# Side-chain requirements of a minibinder against an Fe2+/Zn2+ uptake regulation protein

The surface covered by the binder had two parts: a helical face bearing small, aromatic and charged side chains, and a neighbouring group of loops rich in aspartate. It belonged to an Fe2+/Zn2+ uptake regulation protein from Actinomycetota, against which the 67-residue minibinder laid two helices. All structures and outcomes were computed, so each change in binding is a prediction rather than a measurement.

Target sequence: MRMAIIHTVATTPSEMPTGWSGYALDVLRQVGLRNGGARRSVVEHLGAQQCCRSAQEIFDGIRAGGARVGIASVYRVLDQLVELRLAQRVDVGDGITRFEPAHADGHHHHLVCDDCGKVEPFSDAGLERALERVAGRLGYAIDAHEVVLHGACGTCR

Starting binder sequence: NPTLRRERIMRRYEELAASLSNLQKEYAALAAKAERDGADDETREELAAMRGWMRQLRRQMAGLLQM

The two are predicted to dock like this:
Amino acid sequence: MRMAIIHTVATTPSEMPTGWSGYALDVLRQVGLRNGGARRSVVEHLGAQQCCRSAQEIFDGIRAGGARVGIASVYRVLDQLVELRLAQRVDVGDGITRFEPAHADGHHHHLVCDDCGKVEPFSDAGLERALERVAGRLGYAIDAHEVVLHGACGTCR
Amino acid sequence: NPTLRRERIMRRYEELAASLSNLQKEYAALAAKAERDGADDETREELAAMRGWMRQLRRQMAGLLQM
Repeated sequence: MRMAIIHTVATTPSEMPTGWSGYALDVLRQVGLRNGGARRSVVEHLGAQQCCRSAQEIFDGIRAGGARVGIASVYRVLDQLVELRLAQRVDVGDGITRFEPAHADGHHHHLVCDDCGKVEPFSDAGLERALERVAGRLGYAIDAHEVVLHGACGTCR
Repeated sequence: NPTLRRERIMRRYEELAASLSNLQKEYAALAAKAERDGADDETREELAAMRGWMRQLRRQMAGLLQM
């Protein structure tokens, strides 16, 4: 009888249901950092946020969700994520250091309302092509770029 | 709008001050524990890291006062 083999349909192979968060936790574990409550909470909040947040905003959000973390733990995890290139610091000119996931094949830029302080993400393929053309004309191999647009949002204009 | 900009700067200053206050409390607790129990290298590194984060916050707060 050749029918005794049960083929388990491959569970979704290595796809992470949370995307960046699952990937970041895996990288942290691979470098020997345990994924305790604080580390998991920070990673999950970063992966779920709409736009960049300061360490205080992340701390407040974690506590509002019911988890207990110290703010030093938030800073430590954020520094570790940045060192591992899993997160990046965002400075939009207002003196506040913010953090967001670093994406390997995609990135976005930031719009800042100088009146109310709202920070919004944006991306535009035409802008990316223009930046590539400029780099090519000037003979540079570009490792990174950041764009921040300052203005007034619809509510403040 | 200068009024909205000033209110935003004050909110950001207060946010940084809250972070600094929280770090100061955690630093004092860890420093007190280290005084009672002795500090190993890991604890000394943590205290140093916290001092670094507090310095950064103070610089950011000072920068906002110049805006």

The binder's first helix ran from the target loop around Asp114, past Ile96 and Gln56, to Ile71 and Ala72. Its second helix returned along target Arg76 and Asp79 towards Thr97. Each trial added one or two mutations to the best design so far and was compared with that design.

## The first helix along Gln56 and Ile71

The first trial changed binder Glu15 to Lys and Gln60 to Lys, and predicted affinity fell sharply. Glu15 had hydrogen-bonded to target Ser54 and rested against Gln56, while Gln60, on the second helix, had hydrogen-bonded to target Thr97. The variant could not be placed reliably on the target. Lysine cannot accept hydrogen bonds as the original side chains could, which may have mattered, but the two effects were not separated.

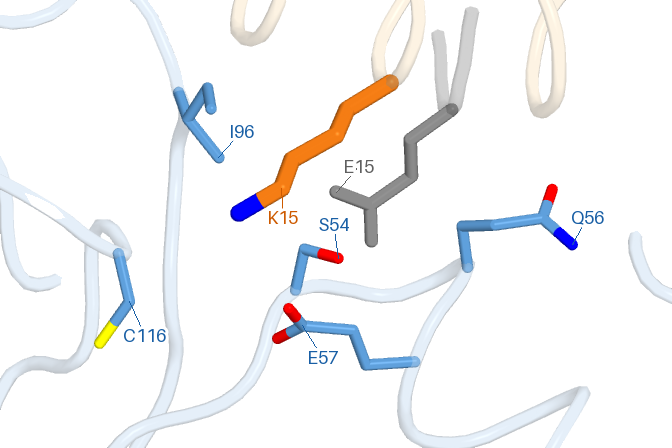
Binder Glu15 to Lys beside target Ser54, Gln56 and Glu57, with the old side chain in gray, the new one in orange and target residues in blue. Dashes in these pictures mark polar contacts in a single prediction; the text follows the consensus of the predictions, so the two can differ.

With binder Glu26 to Leu alone, the design ranked far lower. The glutamate had lain against target Gly70 and Ile71 and formed hydrogen bonds to the backbone of Ile71 and Ala72. No dependable complex emerged with leucine, which suggested that a hydrocarbon side chain could not replace a carboxylate facing these backbone groups.

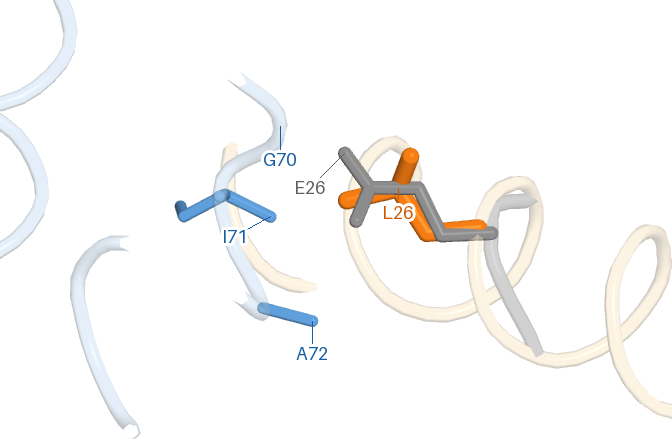
Binder Glu26 to Leu, laid onto the earlier design's pose, with target Gly70, Ile71 and Ala72.

Binder Asn22 to Gln improved predicted binding and was carried forward. Both amides rested on target Ile71, while the adjacent binder Leu23 lost its contact with target Tyr75. The extra methylene may have let the side chain settle more comfortably, but the contacts offered no clear explanation for the gain.

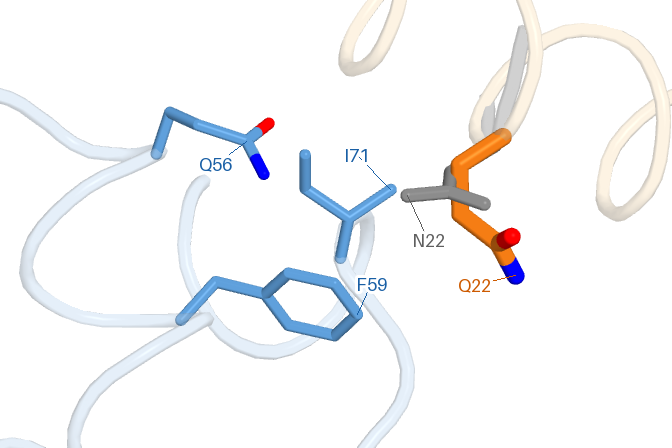
Binder Asn22 to Gln near target Gln56, Phe59 and Ile71.

When binder Ser19 was changed to His, the modelled interface deteriorated markedly. Serine had hydrogen-bonded to target Gln56 through both its backbone and its hydroxyl. Histidine gave up those bonds, instead touching target Gln56, Phe59 and Ile71 and bonding to Asp60. Binder Leu16 also moved from target Ile96 to Gln56, and binder Arg5 and Arg8 gained bonds to target Asp115. The new contacts apparently did not compensate for disturbing the close fit of a small residue.

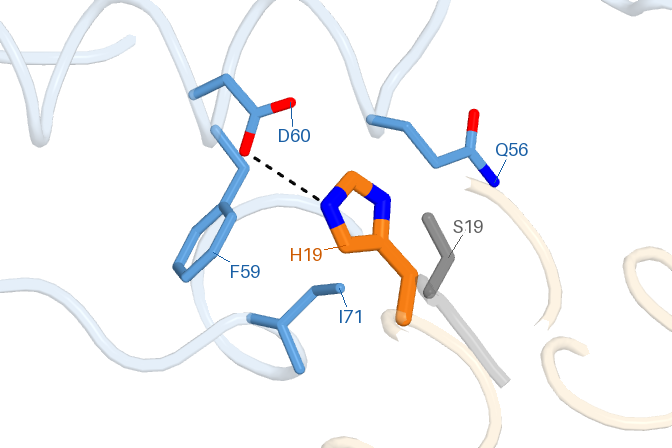
Binder Ser19 to His among target Gln56, Phe59, Asp60 and Ile71.

Pairing binder Leu16 to Lys with Glu26 to Asp greatly reduced predicted binding and left the binder's position uncertain. Leu16 had covered target Ile96, a nonpolar partner unlikely to welcome a charge. Aspartate retained the charge of Glu26 but, being shorter, may have failed to reach the backbone of target Ile71 and Ala72. Either mutation could have caused the loss.

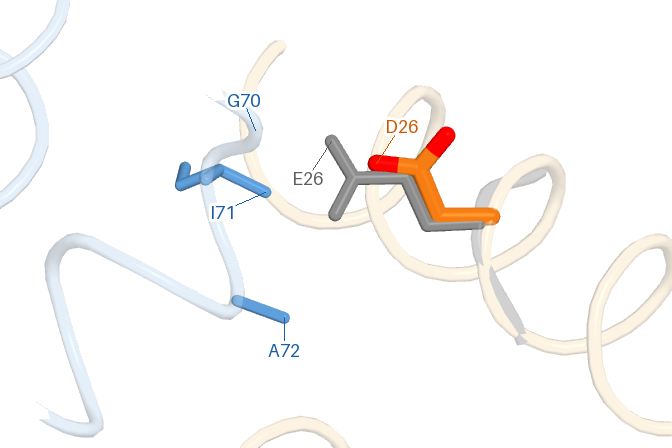
Binder Glu26 to Asp, superimposed on the earlier design's pose, beside target Gly70, Ile71 and Ala72.

## The second helix and its neighbours

Binder Leu64 to Met ranked lower than the best design so far. Near the end of the second helix, leucine had only grazed target Asp94 and Ile96, and methionine kept just a faint contact with Ile96. So small a difference did not readily account for the decline.

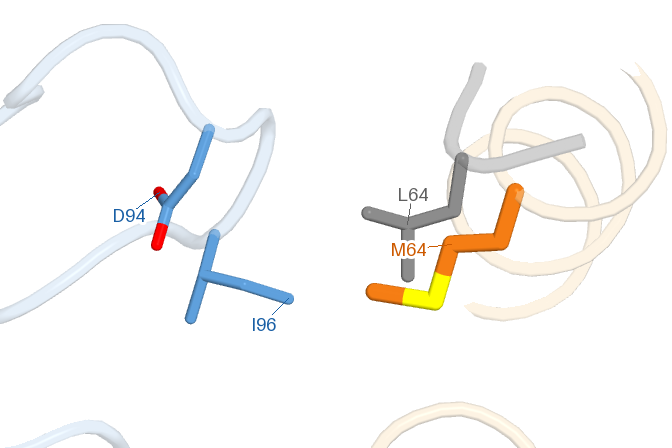
Binder Leu64 to Met near target Asp94 and Ile96.

Binder Leu23 to Ile together with Glu46 to Met left predicted binding essentially unchanged, and neither was retained. Leu23 had lain on target Ile71 and Ala72, whereas isoleucine met Tyr75. At binder position 46, a salt bridge to target Arg76 gave way to methionine packing against the same arginine. Both sites seemed able to trade one contact for another, although opposing effects could have cancelled.

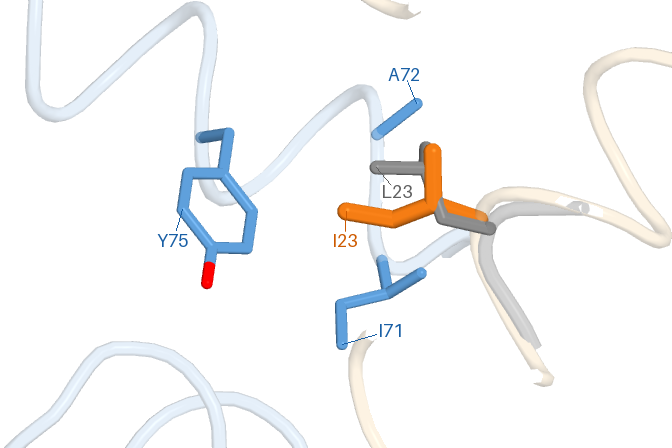
Binder Leu23 to Ile with target Ile71, Ala72 and Tyr75.

After binder Trp53 to Lys and Leu57 to Thr, predicted affinity fell steeply. The tryptophan had spread across target Ala72, Tyr75 and Arg76 while donating a hydrogen bond to Asp79, and the leucine had also leaned on Tyr75. The variant had no well-defined binding arrangement. Lysine might in principle pair with the aspartate, but the two mutations together probably removed too much nonpolar surface from this target helix.

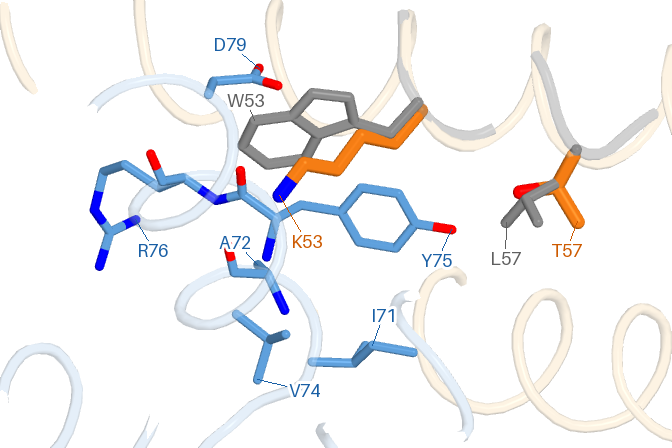
Binder Trp53 to Lys and Leu57 to Thr, laid onto the earlier design's pose, against target Ala72, Tyr75, Arg76 and Asp79.

Changing binder Met67 to Glu made little difference to the ranking, and the mutation was not kept. Both versions of this terminal residue merely brushed target Asp94. The chain end was presumably too loosely engaged for a new negative charge to matter.

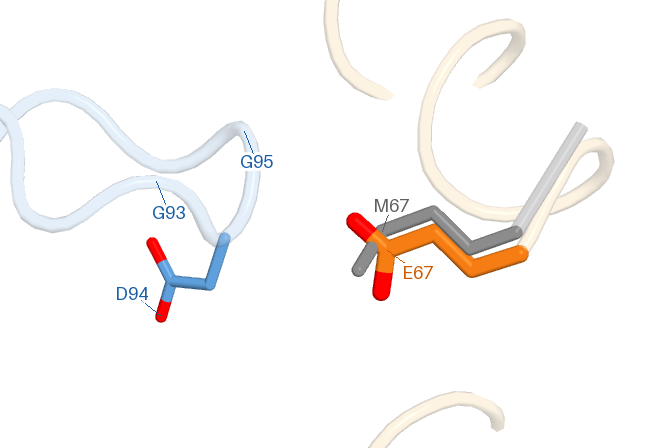
Binder Met67 to Glu beside target Gly93, Asp94 and Gly95.

## From the Asp114 loop to the helical face

The combination of binder Arg8 to Phe and Trp53 to Tyr ranked far lower. Phenylalanine still lay against target Cys116 and Gly117 but lost the arginine's packing and backbone hydrogen bond at Asp114. Tyrosine preserved the bond to target Asp79 and the contact with Tyr75, yet no longer covered Ala72 or Arg76. The binder gained contacts near its N terminus, while its Leu16 left target Ile96 and its Ser19 lost the backbone bond to target Gln56. Each replacement thus reproduced only part of its predecessor's role, and neither could be blamed alone.

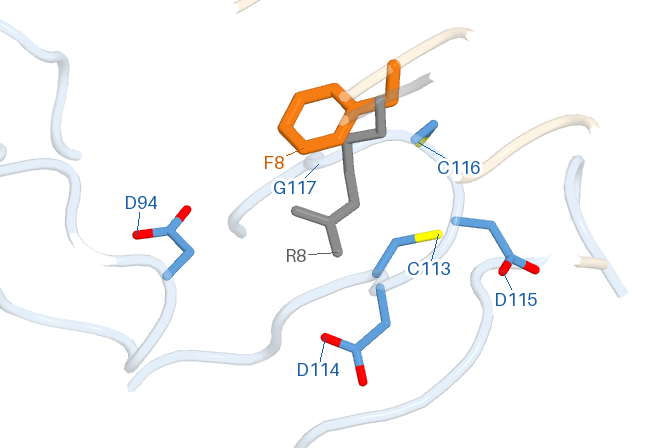
Binder Arg8 to Phe with target Asp94 and the segment from Cys113 to Gly117.

Binder Leu16 to Phe with Glu26 to Lys strongly reduced predicted binding, and no trustworthy placement was obtained. Phenylalanine may have been too bulky for the leucine's place on target Ile96. Lysine, for its part, could not accept hydrogen bonds from the backbone of target Ile71 and Ala72, a limitation shared with the leucine tried earlier at position 26.

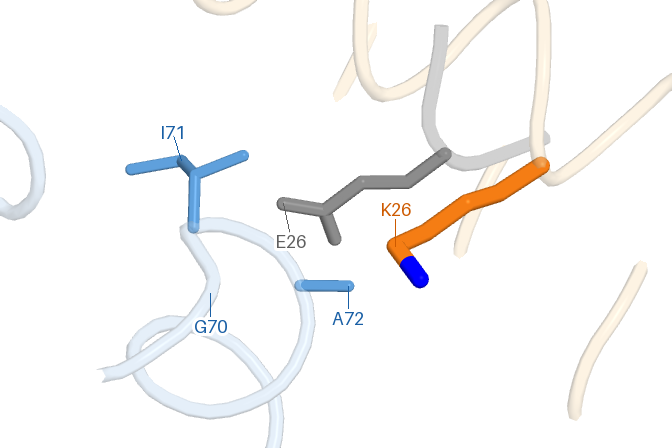
Binder Glu26 to Lys facing target Gly70, Ile71 and Ala72.

With binder Arg5 to Tyr and Glu15 to Leu, predicted affinity held about level, so the best design so far stood. Arg5 had only skimmed target Asp114 and Asp115, and tyrosine found no lasting partner. Glu15, which in this background sat near the like charge of target Glu57 without bonding to Ser54, gave way to a leucine touching target Gln56, Glu57 and Ile96. Contacts with the target loops were both gained and lost. Position 15 therefore appeared able to accommodate a nonpolar residue, at least in this pairing.

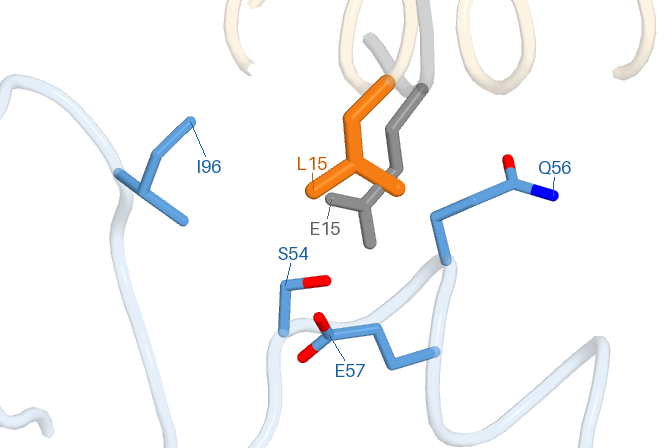
Binder Glu15 to Leu among target Ser54, Gln56, Glu57 and Ile96.

Binder Ser19 to Gln caused a large fall in predicted affinity. Glutamine lay against target Gln56 and Ile71 and reached Tyr75 with a hydrogen bond, but the serine's bonds to Gln56 disappeared. As with histidine, a larger polar residue found new partners and fared much worse, implying that this site suited a short side chain bonded directly to target Gln56.

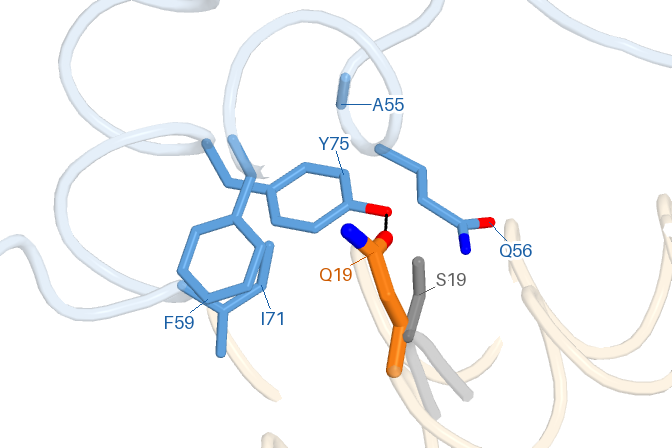
Binder Ser19 to Gln near target Gln56, Ile71 and Tyr75.

On changing binder Glu26 to Trp and Met50 to Glu, the modelled interface deteriorated severely. Tryptophan touched target Ala72 but made none of the glutamate's hydrogen bonds to the backbone. Met50 had also rested on Ala72, whereas its charged replacement scarcely reached that residue or target Arg76. More distant packing on target Ile96 and Asp114 was lost too. The result fitted a need for Glu26, although the mutation at position 50 may have contributed.

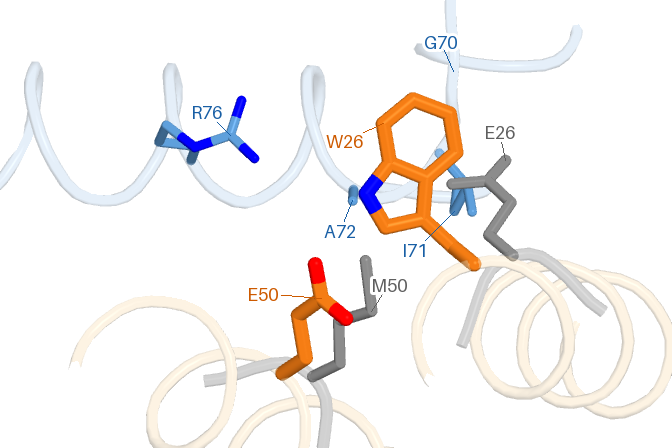
Binder Glu26 to Trp and Met50 to Glu around target Gly70, Ile71, Ala72 and Arg76.

## The Asp94 loop and the Arg76 patch

Binder Arg12 to Met and Ala18 to Thr raised predicted affinity, and both entered the best design so far. Arg12 had formed a salt bridge with target Glu57, bonded to the Gly117 backbone and touched Ile96, but it also lay close to the positive charge of target Arg98. Methionine packed against target Asp94 and Ile96 without that repulsion. Position 18 only grazed target Gln56 before and after, and binder Gln22 lost contact with target Ile71. Relief of the charge conflict was a plausible cause, though it was not isolated.

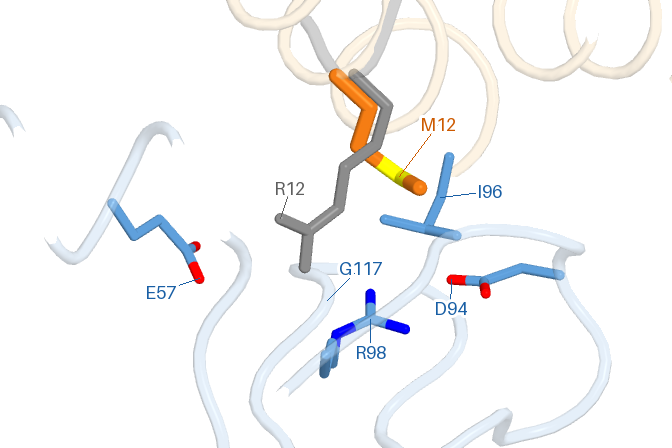
Binder Arg12 to Met with target Glu57, Asp94, Ile96, Arg98 and Gly117.

A variant carrying binder Leu4 to Arg and Trp53 to Lys ranked far lower and could not be positioned with confidence. Leu4 had rested on target Asp115, and Trp53 had spanned the target helix from Ala72 to Asp79. Lysine at position 53 had now accompanied a large loss with different partner mutations, which pointed to the missing indole without excluding an effect at position 4.

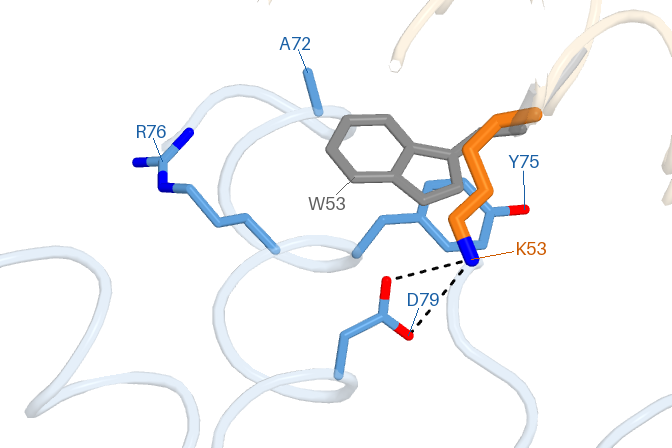
Binder Trp53 to Lys against target Ala72, Tyr75, Arg76 and Asp79.

With binder Met12 to Asn and Arg55 to Ala, the modelled interface improved, and the pair was carried forward. Asparagine stayed on target Ile96 and replaced the methionine's packing against Asp94 with a hydrogen bond to its backbone. Position 55 had no persistent target contact in either form. Elsewhere, binder Glu15 regained its contacts with target Ser54 and Gln56, and binder Gln22 bonded to Gln56, while binder Gln60 and Leu64 left target Ile96. A short, neutral amide may have suited the loop's backbone, but an indirect contribution from Ala55 remained possible.

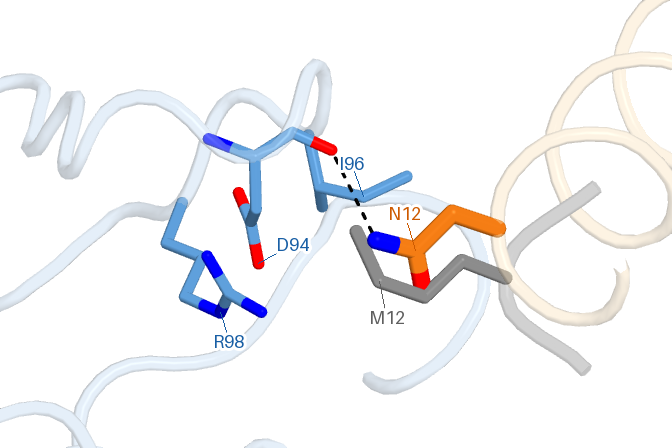
Binder Met12 to Asn beside target Asp94, Ile96 and Arg98.

Binder Glu46 to Asp ranked about the same and was not adopted. The shorter acid maintained the salt bridge to target Arg76, whose flexible side chain could presumably absorb the difference in reach.

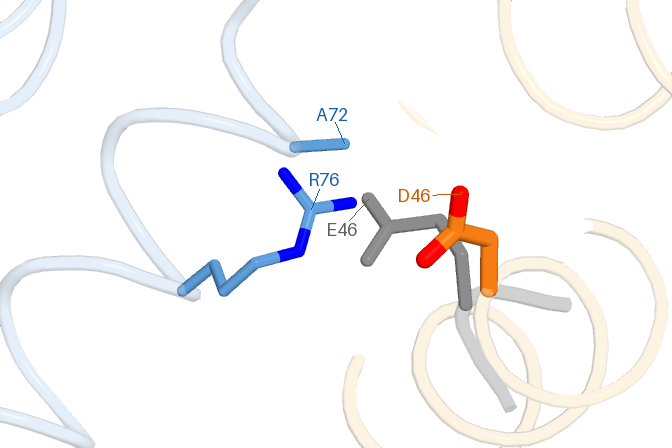
Binder Glu46 to Asp near target Ala72 and Arg76.

## The interface as a whole

The best design overall differed from the start by Arg12 to Asn, Ala18 to Thr, Asn22 to Gln and Arg55 to Ala, and it ranked far higher in predicted binding.

Final binder sequence: NPTLRRERIMRNYEELATSLSQLQKEYAALAAKAERDGADDETREELAAMRGWMAQLRRQMAGLLQM

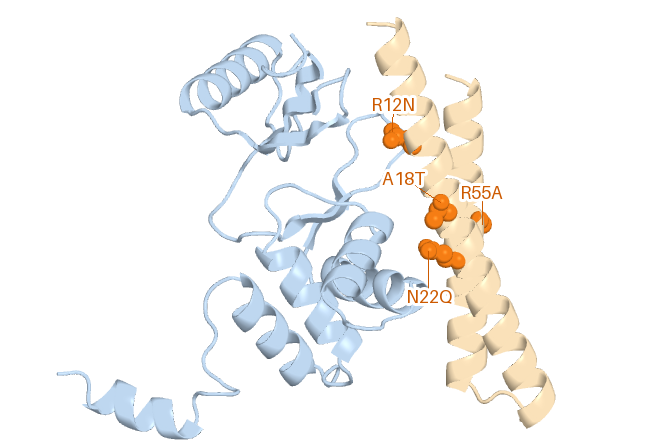
The whole final complex, with the target in pale blue, the binder in pale orange and side chains that differ from the start as orange spheres.

The predictions favored a binder anchored by Ser19, Glu26 and Trp53. Position 19 called for a small hydrogen-bonding side chain beside target Gln56, and position 26 for a carboxylate able to reach the backbone of target Ile71 and Ala72. Position 53 appeared to need a broad aromatic ring covering target Ala72, Tyr75 and Arg76 while bonding to Asp79, although that evidence came only from paired mutations.

Around these anchors, the predictions preferred glutamine to asparagine at binder position 22, and the higher-ranked designs carried a neutral residue at position 12, near target Ile96 and Arg98. They also retained binder Arg8, Leu16, Met50, Leu57 and Gln60, none of which was tested alone. Binder positions 5, 15, 23, 46 and 67 tolerated certain replacements without benefit, whereas methionine was disfavored at position 64. The changes most clearly to be avoided in the binder were enlarging Ser19, replacing Glu26 and giving up the indole of Trp53, even where the new side chain made contacts of its own.